Researcher: A tryptophan on a loop marks this site on the target, a hydrolase or possibly one domain of it.

The target sequence is: MNNKKMLDFQTIAVDFDGTLCYSKWPELGQPNHALIEYLQEWKRNGNKLILWTCRAGEALSKAVEWCREQNLEFDAVNDNLPENAKA

The starting minibinder, 81 residues long, is: SNNGLIKIIKEIDGIPFELDLKKDKGILDAVKEKDEPISYTQTVDGVEFEIIYEPISDDEVLITIKNLKTGSTSNMRIPIN

This is the structural model for those sequences.
């Protein structure tokens, strides 16, 4: 028996531009407070969060840091979690 | 209508199930408009799953994923506005 219980967490992948942040790319703007609060609760419940975005390089780094300033951290960025892959 | 959520991933009975919310945008729109549940089945690794979208408020949908072989069930609420 591996130590896998049925994984009790769920994972959501979310976009950044027009989703978490209401601004015209590459600018940063107003937070989507309702969605951010939902995702904060999601993470507090032990679930995982993936950022899936077309941003790359510095623009991506700035988006991730902006989210961290909103108390929202991702478990992966433009990548899946090892726990979710079957191999 | 799915507010930019892309997918949900959940391991159910050792099977990593992926629900593509962008592909299901039409279902999400229909559930909201008709205020009725919509369901379908999907097979992953030879196992049939039922996916049920249920309207629970103007702003939320309940998603249920059921392994039809074992009866194991996972659900979550997602925002839709």
């Amino acid at each position: 028996m591996n130590n896998k219980k049925m994984l009790d967490f769920q994972t959501i992948a979310v976009d950044f531009d027009g989703t978490l942040c209401y601004s015209k790319w590459p600018e940063l703007g107003q937070p989507n407070h309702a969605l951010i609060e939902y995702l904060q609760e999601w993470k507090r419940n032990g679930n995982k969060l993936i950022l899936w975005t077309c941003r790359a390089g510095e623009a991506l780094s700035k988006a991730v840091e902006w989210c961290r300033e909103q108390n929202l951290e991702f478990d992966a960025v433009n990548d899946n979690l090892p726990e979710n892959a079957k191999a | 209508s799915n507010n930019g959520l892309i997918k949900i991933i959940k391991e159910i009975d050792g099977i990593p199930f992926e629900l593509d919310l962008k592909k299901d945008k039409g279902i999400l729109d229909a559930v909201k408009e008709k205020d009725e549940p919509i369901s379908y089945t999907q097979t992953v690794d030879g196992v049939e799953f039922e996916i049920i979208y249920e309207p629970i408020s103007d702003d939320e949908v309940l998603i249920t994923i059921k392994n039809l072989k074992t009866g194991s069930t996972s659900n979550m609420r997602i925002p839709i506005n």

How do they meet?

Modeller: Every structure and binding outcome here is computed, not measured. The binder's first strand pairs with the target's backbone at Thr11 and Ala13, and binder Ile6 rests against that tryptophan, Trp52. The binder's sixth strand lies along target Gln10 and Tyr38.

Researcher: Does mutating binder Leu5 to Phe and Asn75 to His give better affinity than the start?

Modeller: No, far poorer predicted affinity. Loop residue Leu5 nestles against target Ile12 and Val14, while Asn75 only grazes target Gln10. The variant cannot be placed reliably, perhaps because a rigid ring fits badly where leucine sits. The start remains the running best.

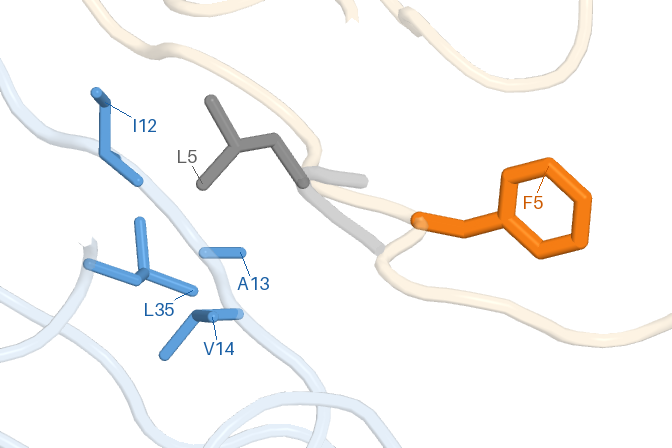
Binder Leu5 to Phe on the earlier pose, with the old side chain gray, the new orange, and target Ile12 and Val14 blue. The close-ups each come from a single predicted structure, whose polar contacts are dashed; the description keeps to bonds found in a majority of the models.

Researcher: Tell me plainly whether Lys22 to Ile with Thr73 to Glu helps or harms binding.

Modeller: It helps in the prediction, and both mutations enter the running best. Neither loop position 22 nor sixth-strand position 73 holds a lasting target contact before or after, so contacts don't explain the gain.

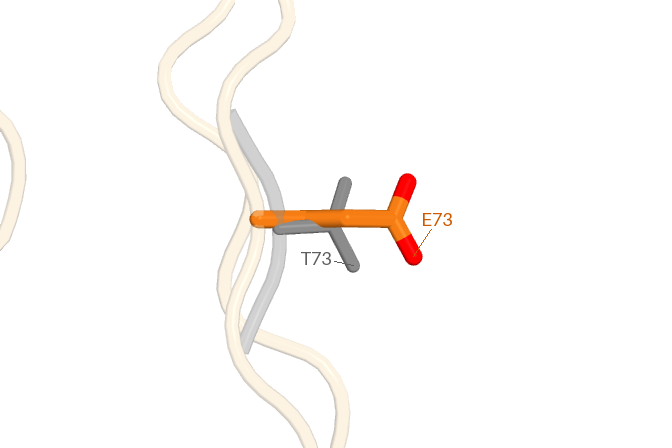
Binder Thr73 to Glu, with no target residue near enough to draw.

Researcher: Is Gly4 to Val with Pro79 to Arg an improvement or a regression?

Modeller: A predicted regression. The binder docks differently: Val4 forms a backbone hydrogen bond with target Thr11, whereas Gly4 skims target Val14, Asp15 and Thr19. Pro79's packing against target Tyr38 gives way to a faint arginine contact with target Asn80.

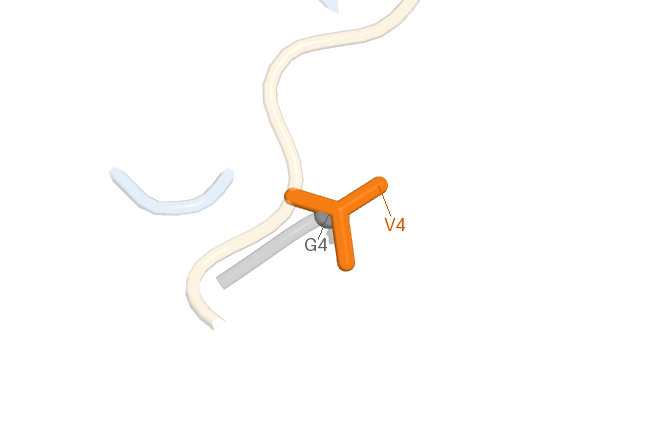
Binder Gly4 to Val, with the old binder laid onto the new pose and no target residue in range.

Researcher: How does binding shift, if at all, with Ile9 to Lys and Ile38 to Phe?

Modeller: Predicted binding shifts sharply downward, with no dependable pose. Ile9 pairs with the backbone of target Thr11 and leans on target Asn84, so a charge may be unwelcome there. Ile38 has no lasting target contact, though replacing it could disturb the binder's fold.

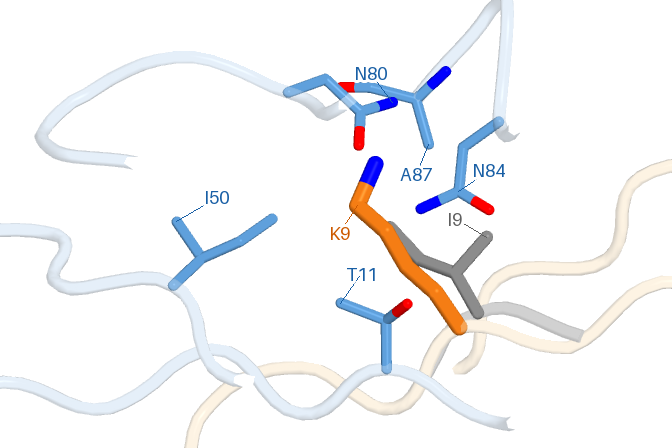
Binder Ile9 to Lys on the earlier pose, near target Thr11, Ile50 and Asn84.

Researcher: Does Ile8 to Thr with Glu18 to Ile give better affinity than the running best?

Modeller: No, much poorer computed affinity, and the docking becomes uncertain. Ile8 lies against target Ile12, a hydrophobic match that smaller, polar threonine would probably weaken. Glu18, on the second strand, doesn't steadily engage the target.

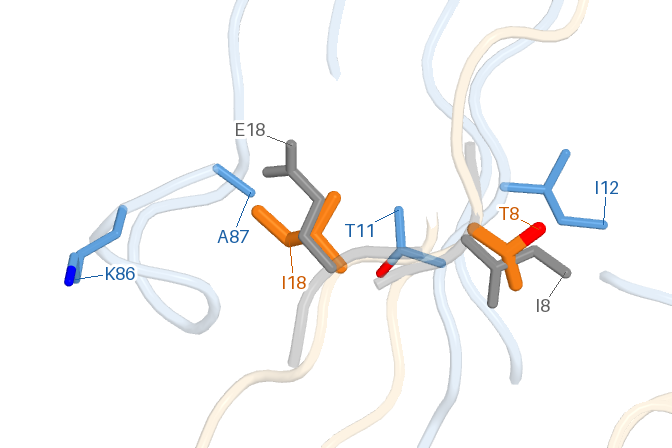
Binder Ile8 to Thr and Glu18 to Ile on the earlier pose, with target Ile12 and Lys86.

Researcher: Does Ile6 to Trp with Glu18 to Asp help or harm?

Modeller: It greatly harms predicted binding. Ile6 bonds to the backbone of target Ala13 and fits against target Ala13, Val14, Asp15 and Trp52. Trp6, perhaps too bulky for that spot, instead meets target Gln10, Thr11 and Trp42 in a different pose. Position 18 stays disengaged.

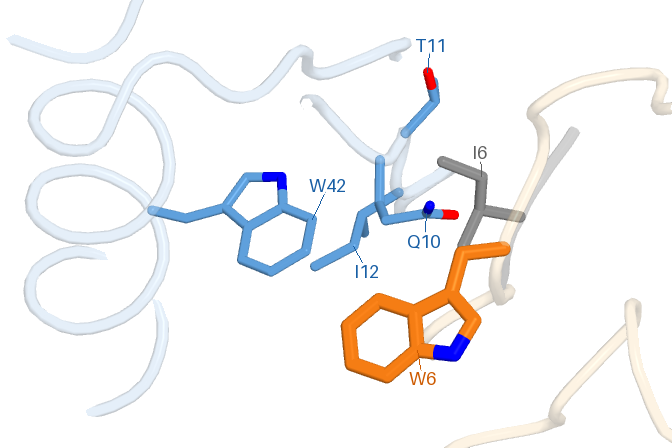
Binder Ile6 to Trp near target Gln10 and Trp42, with the old binder laid onto the new pose.

Researcher: Is Glu18 to Leu with Met76 to Lys an improvement or a regression?

Modeller: A large predicted regression, leaving no trustworthy pose. Met76, on the sixth strand, rests on target Gln10, and lysine puts a charge on that nonpolar contact. Glu18 has no steady contact to lose, but its mutation may also contribute.

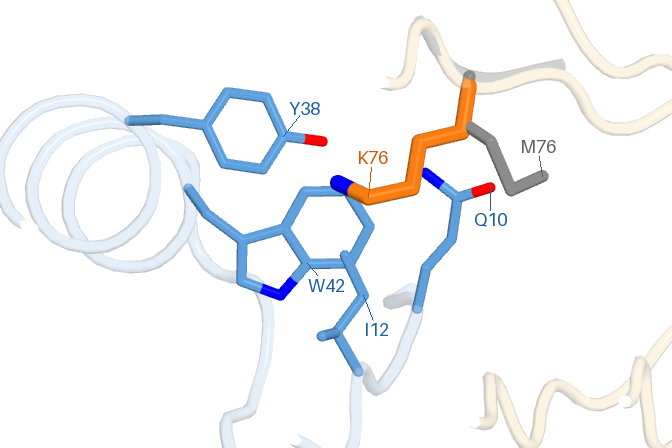
Binder Met76 to Lys on the earlier pose, beside target Gln10, Tyr38 and Trp42.

Researcher: How does binding shift with Ser72 to Asn and Ser74 to Leu?

Modeller: Far downward in the model, which finds no convincing placement. Ser74 hydrogen-bonds to target Gln10, something leucine's side chain cannot do, and that may explain the drop. Ser72 has no regular target partner.

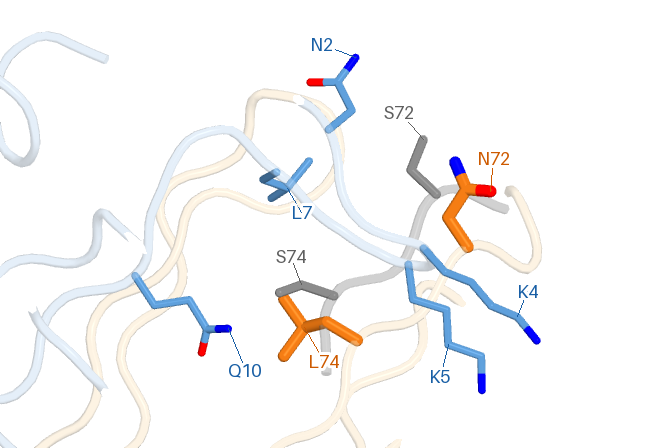
Binder Ser74 to Leu and Ser72 to Asn, with target Lys5, Leu7 and Gln10.

Researcher: Does Asn3 to Trp with Ile9 to His give better affinity?

Modeller: No, the expected affinity is far poorer. Asn3 brushes target Thr19, Asn32 and Leu35, and Trp3 only the last. His9 keeps isoleucine's backbone bond to target Thr11 and its packing against target Asn84, so the contacts explain little of this loss.

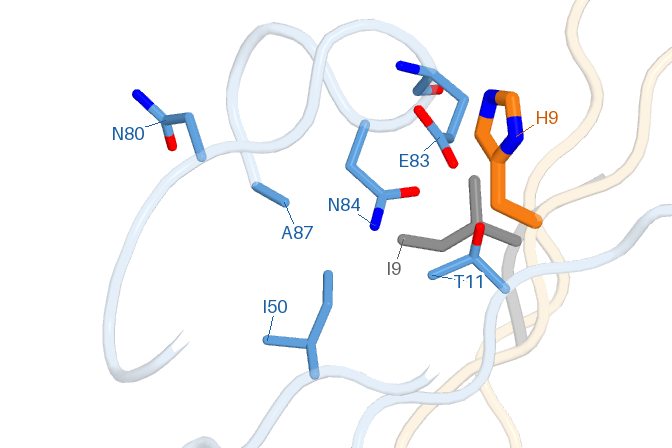
Binder Ile9 to His among target Thr11, Ile50 and Asn84.

Researcher: Plainly, does Lys7 to Ile with Met76 to Ile help or harm?

Modeller: It harms modelled binding severely. Lys7's backbone bond and packing with target Ala13 become glancing contacts with target Thr11 and Ile12, and position 76 now scarcely reaches target Gln10. As the binder slips, its Leu5 loses target Ile12, and its Ile6 loses target Val14 and Asp15.

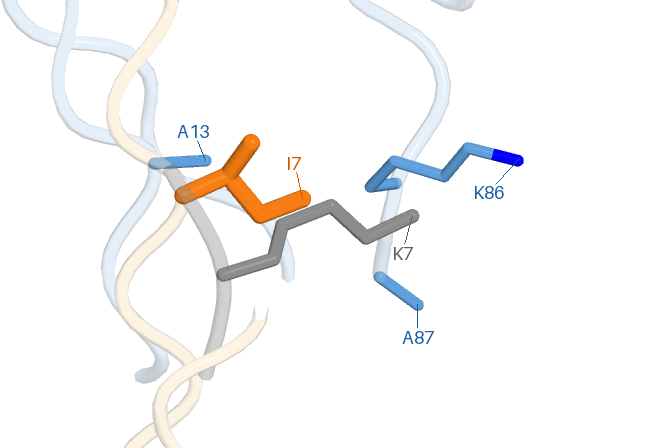
Binder Lys7 to Ile, with target Ala13, Lys86 and Ala87.

Researcher: Is Ile6 to Trp with Ser72 to Tyr an improvement or a regression?

Modeller: A large computed regression, without a settled pose. Ser72 has no firm target contact, whereas Ile6 sits against target Ala13 through Asp15 and Trp52. A second loss with tryptophan suggests limited room there, though neither round isolates it.

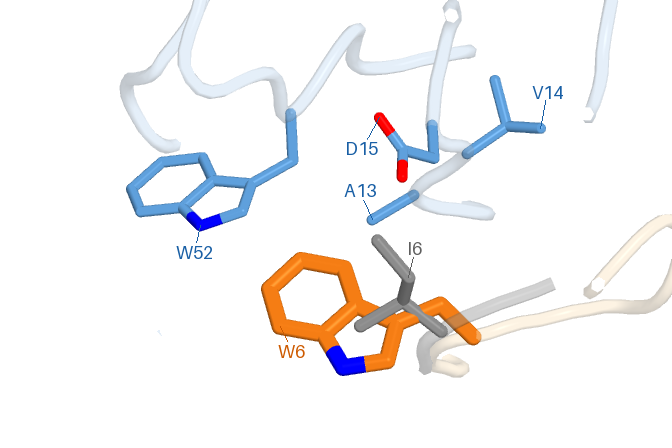
Binder Ile6 to Trp on the earlier pose, against target Ala13, Val14, Asp15 and Trp52.

Researcher: Which way does binding move with Lys7 to Ser and Asn75 to Ser?

Modeller: Downward, by prediction. Ser7 keeps the backbone bond to target Ala13 but loses the packing against it, which lysine's long carbon chain probably supplies. Position 75 just skims target Gln10 either way.

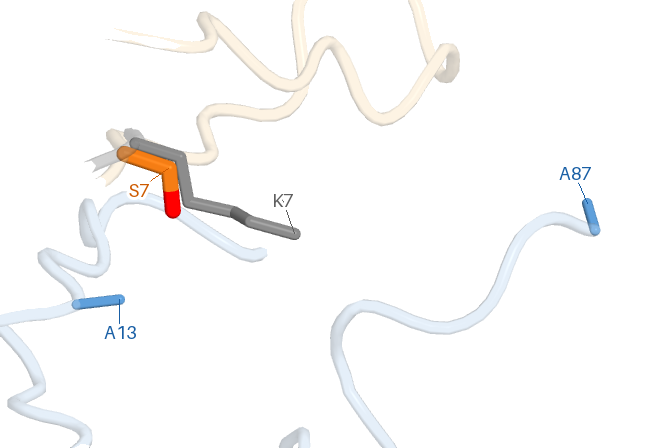
Binder Lys7 to Ser beside target Ala13 and Ala87.

Researcher: Does Ile9 to Trp with Pro79 to Ser improve affinity?

Modeller: No, predicted affinity is far poorer, and the placement is unreliable. Two packing contacts are at stake: Ile9 with target Asn84, and Pro79 with target Tyr38. Tryptophan may crowd the first, while serine offers the tyrosine ring less nonpolar surface.

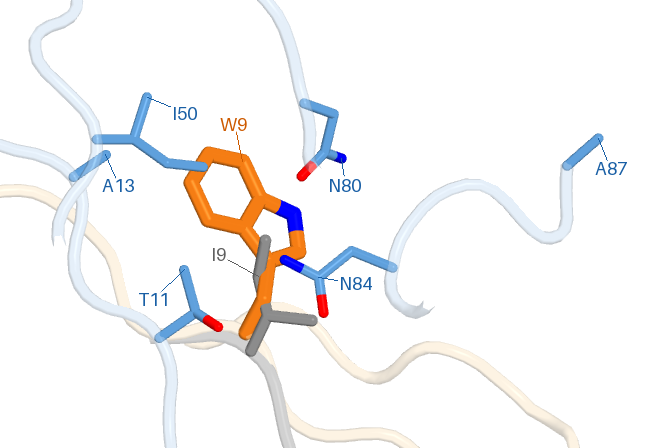
Binder Ile9 to Trp, with target Thr11, Ile50 and Asn84.

Researcher: Does Asn3 to Tyr with Leu5 to Phe help or harm?

Modeller: It harms computed binding badly, and no clear pose emerges. Asn3 touches the target only lightly, while Leu5 fits against target Ile12 and Val14. Both rounds with Phe5 fare alike, suggesting that this patch prefers leucine's shape.

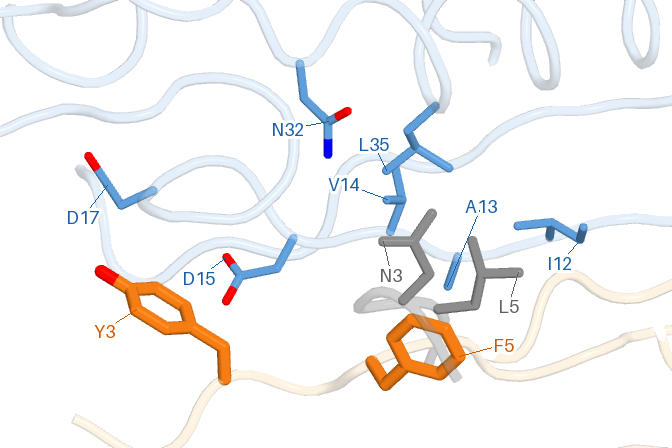
Binder Leu5 to Phe and Asn3 to Tyr on the earlier pose, near target Ile12, Val14 and Leu35.

Researcher: Is Ile9 to Lys with Lys10 to Gly an improvement or a regression?

Modeller: A steep predicted regression, with a shifted pose. Lys9 retains the backbone bond to target Thr11 but not the packing against target Asn84. Lys10 rests on target Gln10, whereas Gly10 merely grazes it and target Phe9. Glycine's flexibility may also loosen the strand.

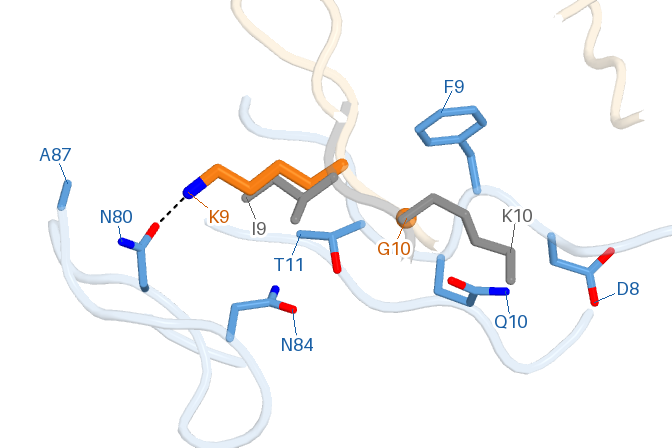
Binder Ile9 to Lys and Lys10 to Gly, with target Phe9, Gln10, Thr11 and Asn84.

Researcher: How does binding shift with Ile9 to Val and Lys10 to Glu?

Modeller: It shifts downward in the model. The shorter Val9 still pairs with target Thr11 but loses target Asn84. Glu10 keeps the packing with target Gln10 and adds a hydrogen bond, and binder Met76 gains target Trp42, yet these additions apparently don't compensate.

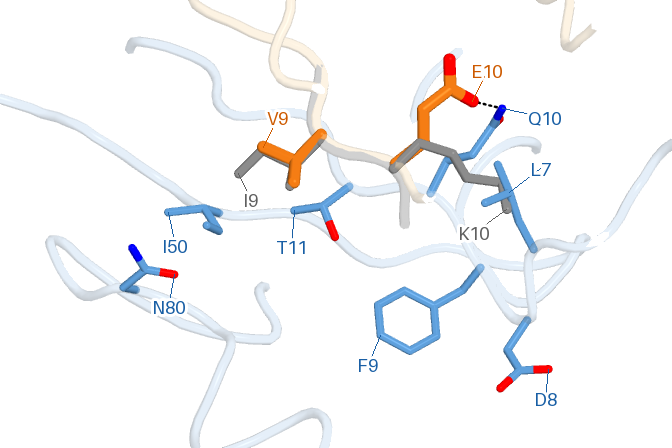
Binder Ile9 to Val and Lys10 to Glu, with target Asp8, Gln10 and Thr11.

Researcher: Does Glu11 to Met with Asp35 to Lys give better affinity than the running best?

Modeller: Yes, far better predicted affinity, and both mutations carry forward. Glu11 has no steady target partner going into this round, whereas Met11 lays its flexible, nonpolar chain against target Asn84. Loop position 35 stays disengaged, but binder Asp45 gains a salt bridge to target Lys86. Methionine is the likelier cause, although the pair is never separated.

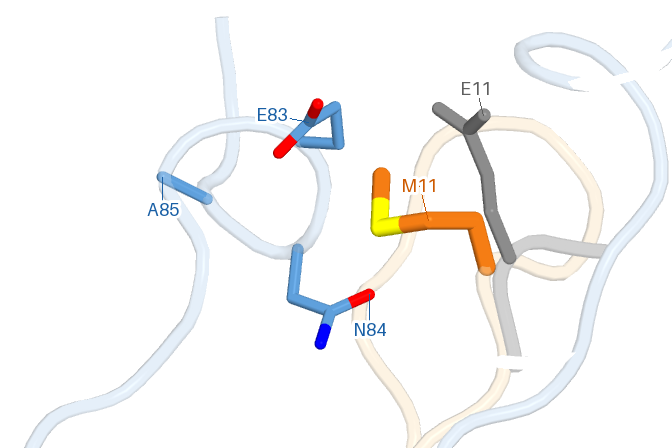
Binder Glu11 to Met beside target Glu83, Asn84 and Ala85.

Researcher: Does Gly4 to Asn with Lys10 to Arg help or harm?

Modeller: It strongly harms predicted binding. In the running best, Lys10 forms a salt bridge with target Asp8 and a hydrogen bond to the backbone of target Phe9. Arg10 keeps only the packing against target Gln10, so positive charge alone seems insufficient. Position 4's faint contacts are unchanged.

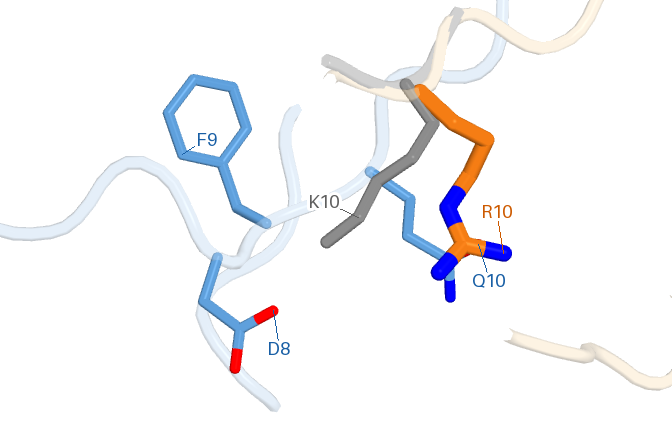
Binder Lys10 to Arg beside target Asp8, Phe9 and Gln10.

Researcher: Is Lys10 to Arg with Met76 to Lys an improvement or a regression?

Modeller: A large predicted regression. Both positions leave target Gln10 as the binder docks differently. Arg10 forms its salt bridge with target Asp15 in place of Asp8, and Lys76 lies against target Trp52 and bonds to its backbone. These plausible new contacts apparently cannot replace the earlier arrangement.

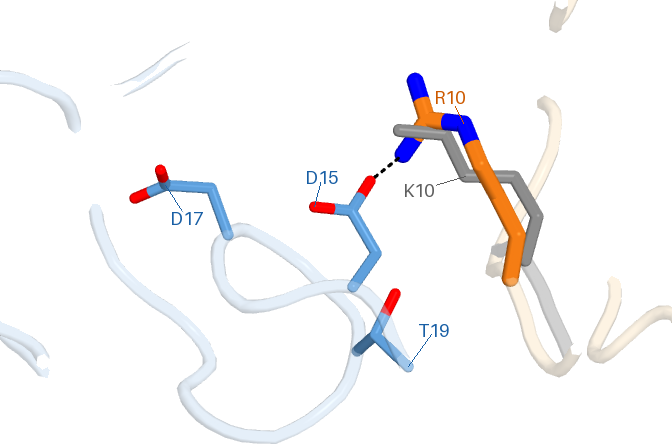
Binder Lys10 to Arg near target Asp15, Asp17 and Thr19, with the old binder laid onto the new pose.

Researcher: Which design is best overall?

Modeller: The one carrying Lys22 to Ile, Thr73 to Glu, Glu11 to Met and Asp35 to Lys. It is predicted to bind far better than the start, with a confidently modelled interface.

Its sequence is: SNNGLIKIIKMIDGIPFELDLIKDKGILDAVKEKKEPISYTQTVDGVEFEIIYEPISDDEVLITIKNLKTGSESNMRIPIN

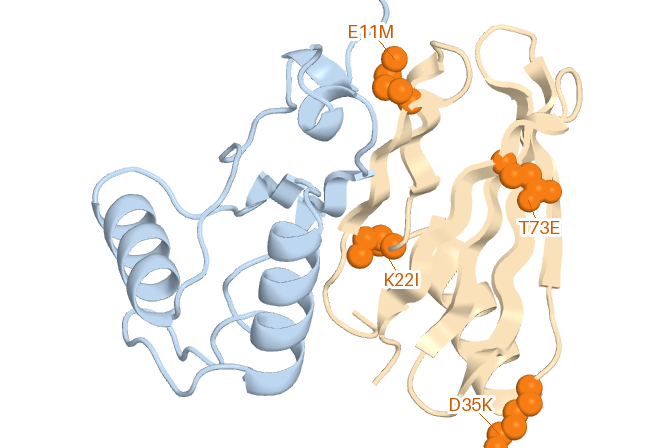
The final complex, with the target pale blue, the binder pale orange and the side chains that differ from the start as orange spheres.

Researcher: What does this target want from a binder?

Modeller: The predictions favor a strand whose positions 6, 7 and 9 pair with the target's backbone at Ala13 and Thr11. Because mutations come in pairs, side-chain preferences are inferences. Medium-sized aliphatic residues appear to suit that stretch: binder Leu5 against target Ile12 and Val14, Ile6 against target Trp52, Ile8 by target Ile12, and Ile9 and Met11 against target Asn84.

Around it, they favor a long side chain at binder position 7, Lys10 reaching target Asp8, and Asp45 reaching target Lys86. On the sixth strand, they favor a small hydrogen-bonding Ser74 and a nonpolar Met76 at target Gln10, with Pro79 on target Tyr38. They disfavor aromatic rings at binder positions 5, 6 and 9, lysine at 9 or 76, and replacing Lys10, even with arginine.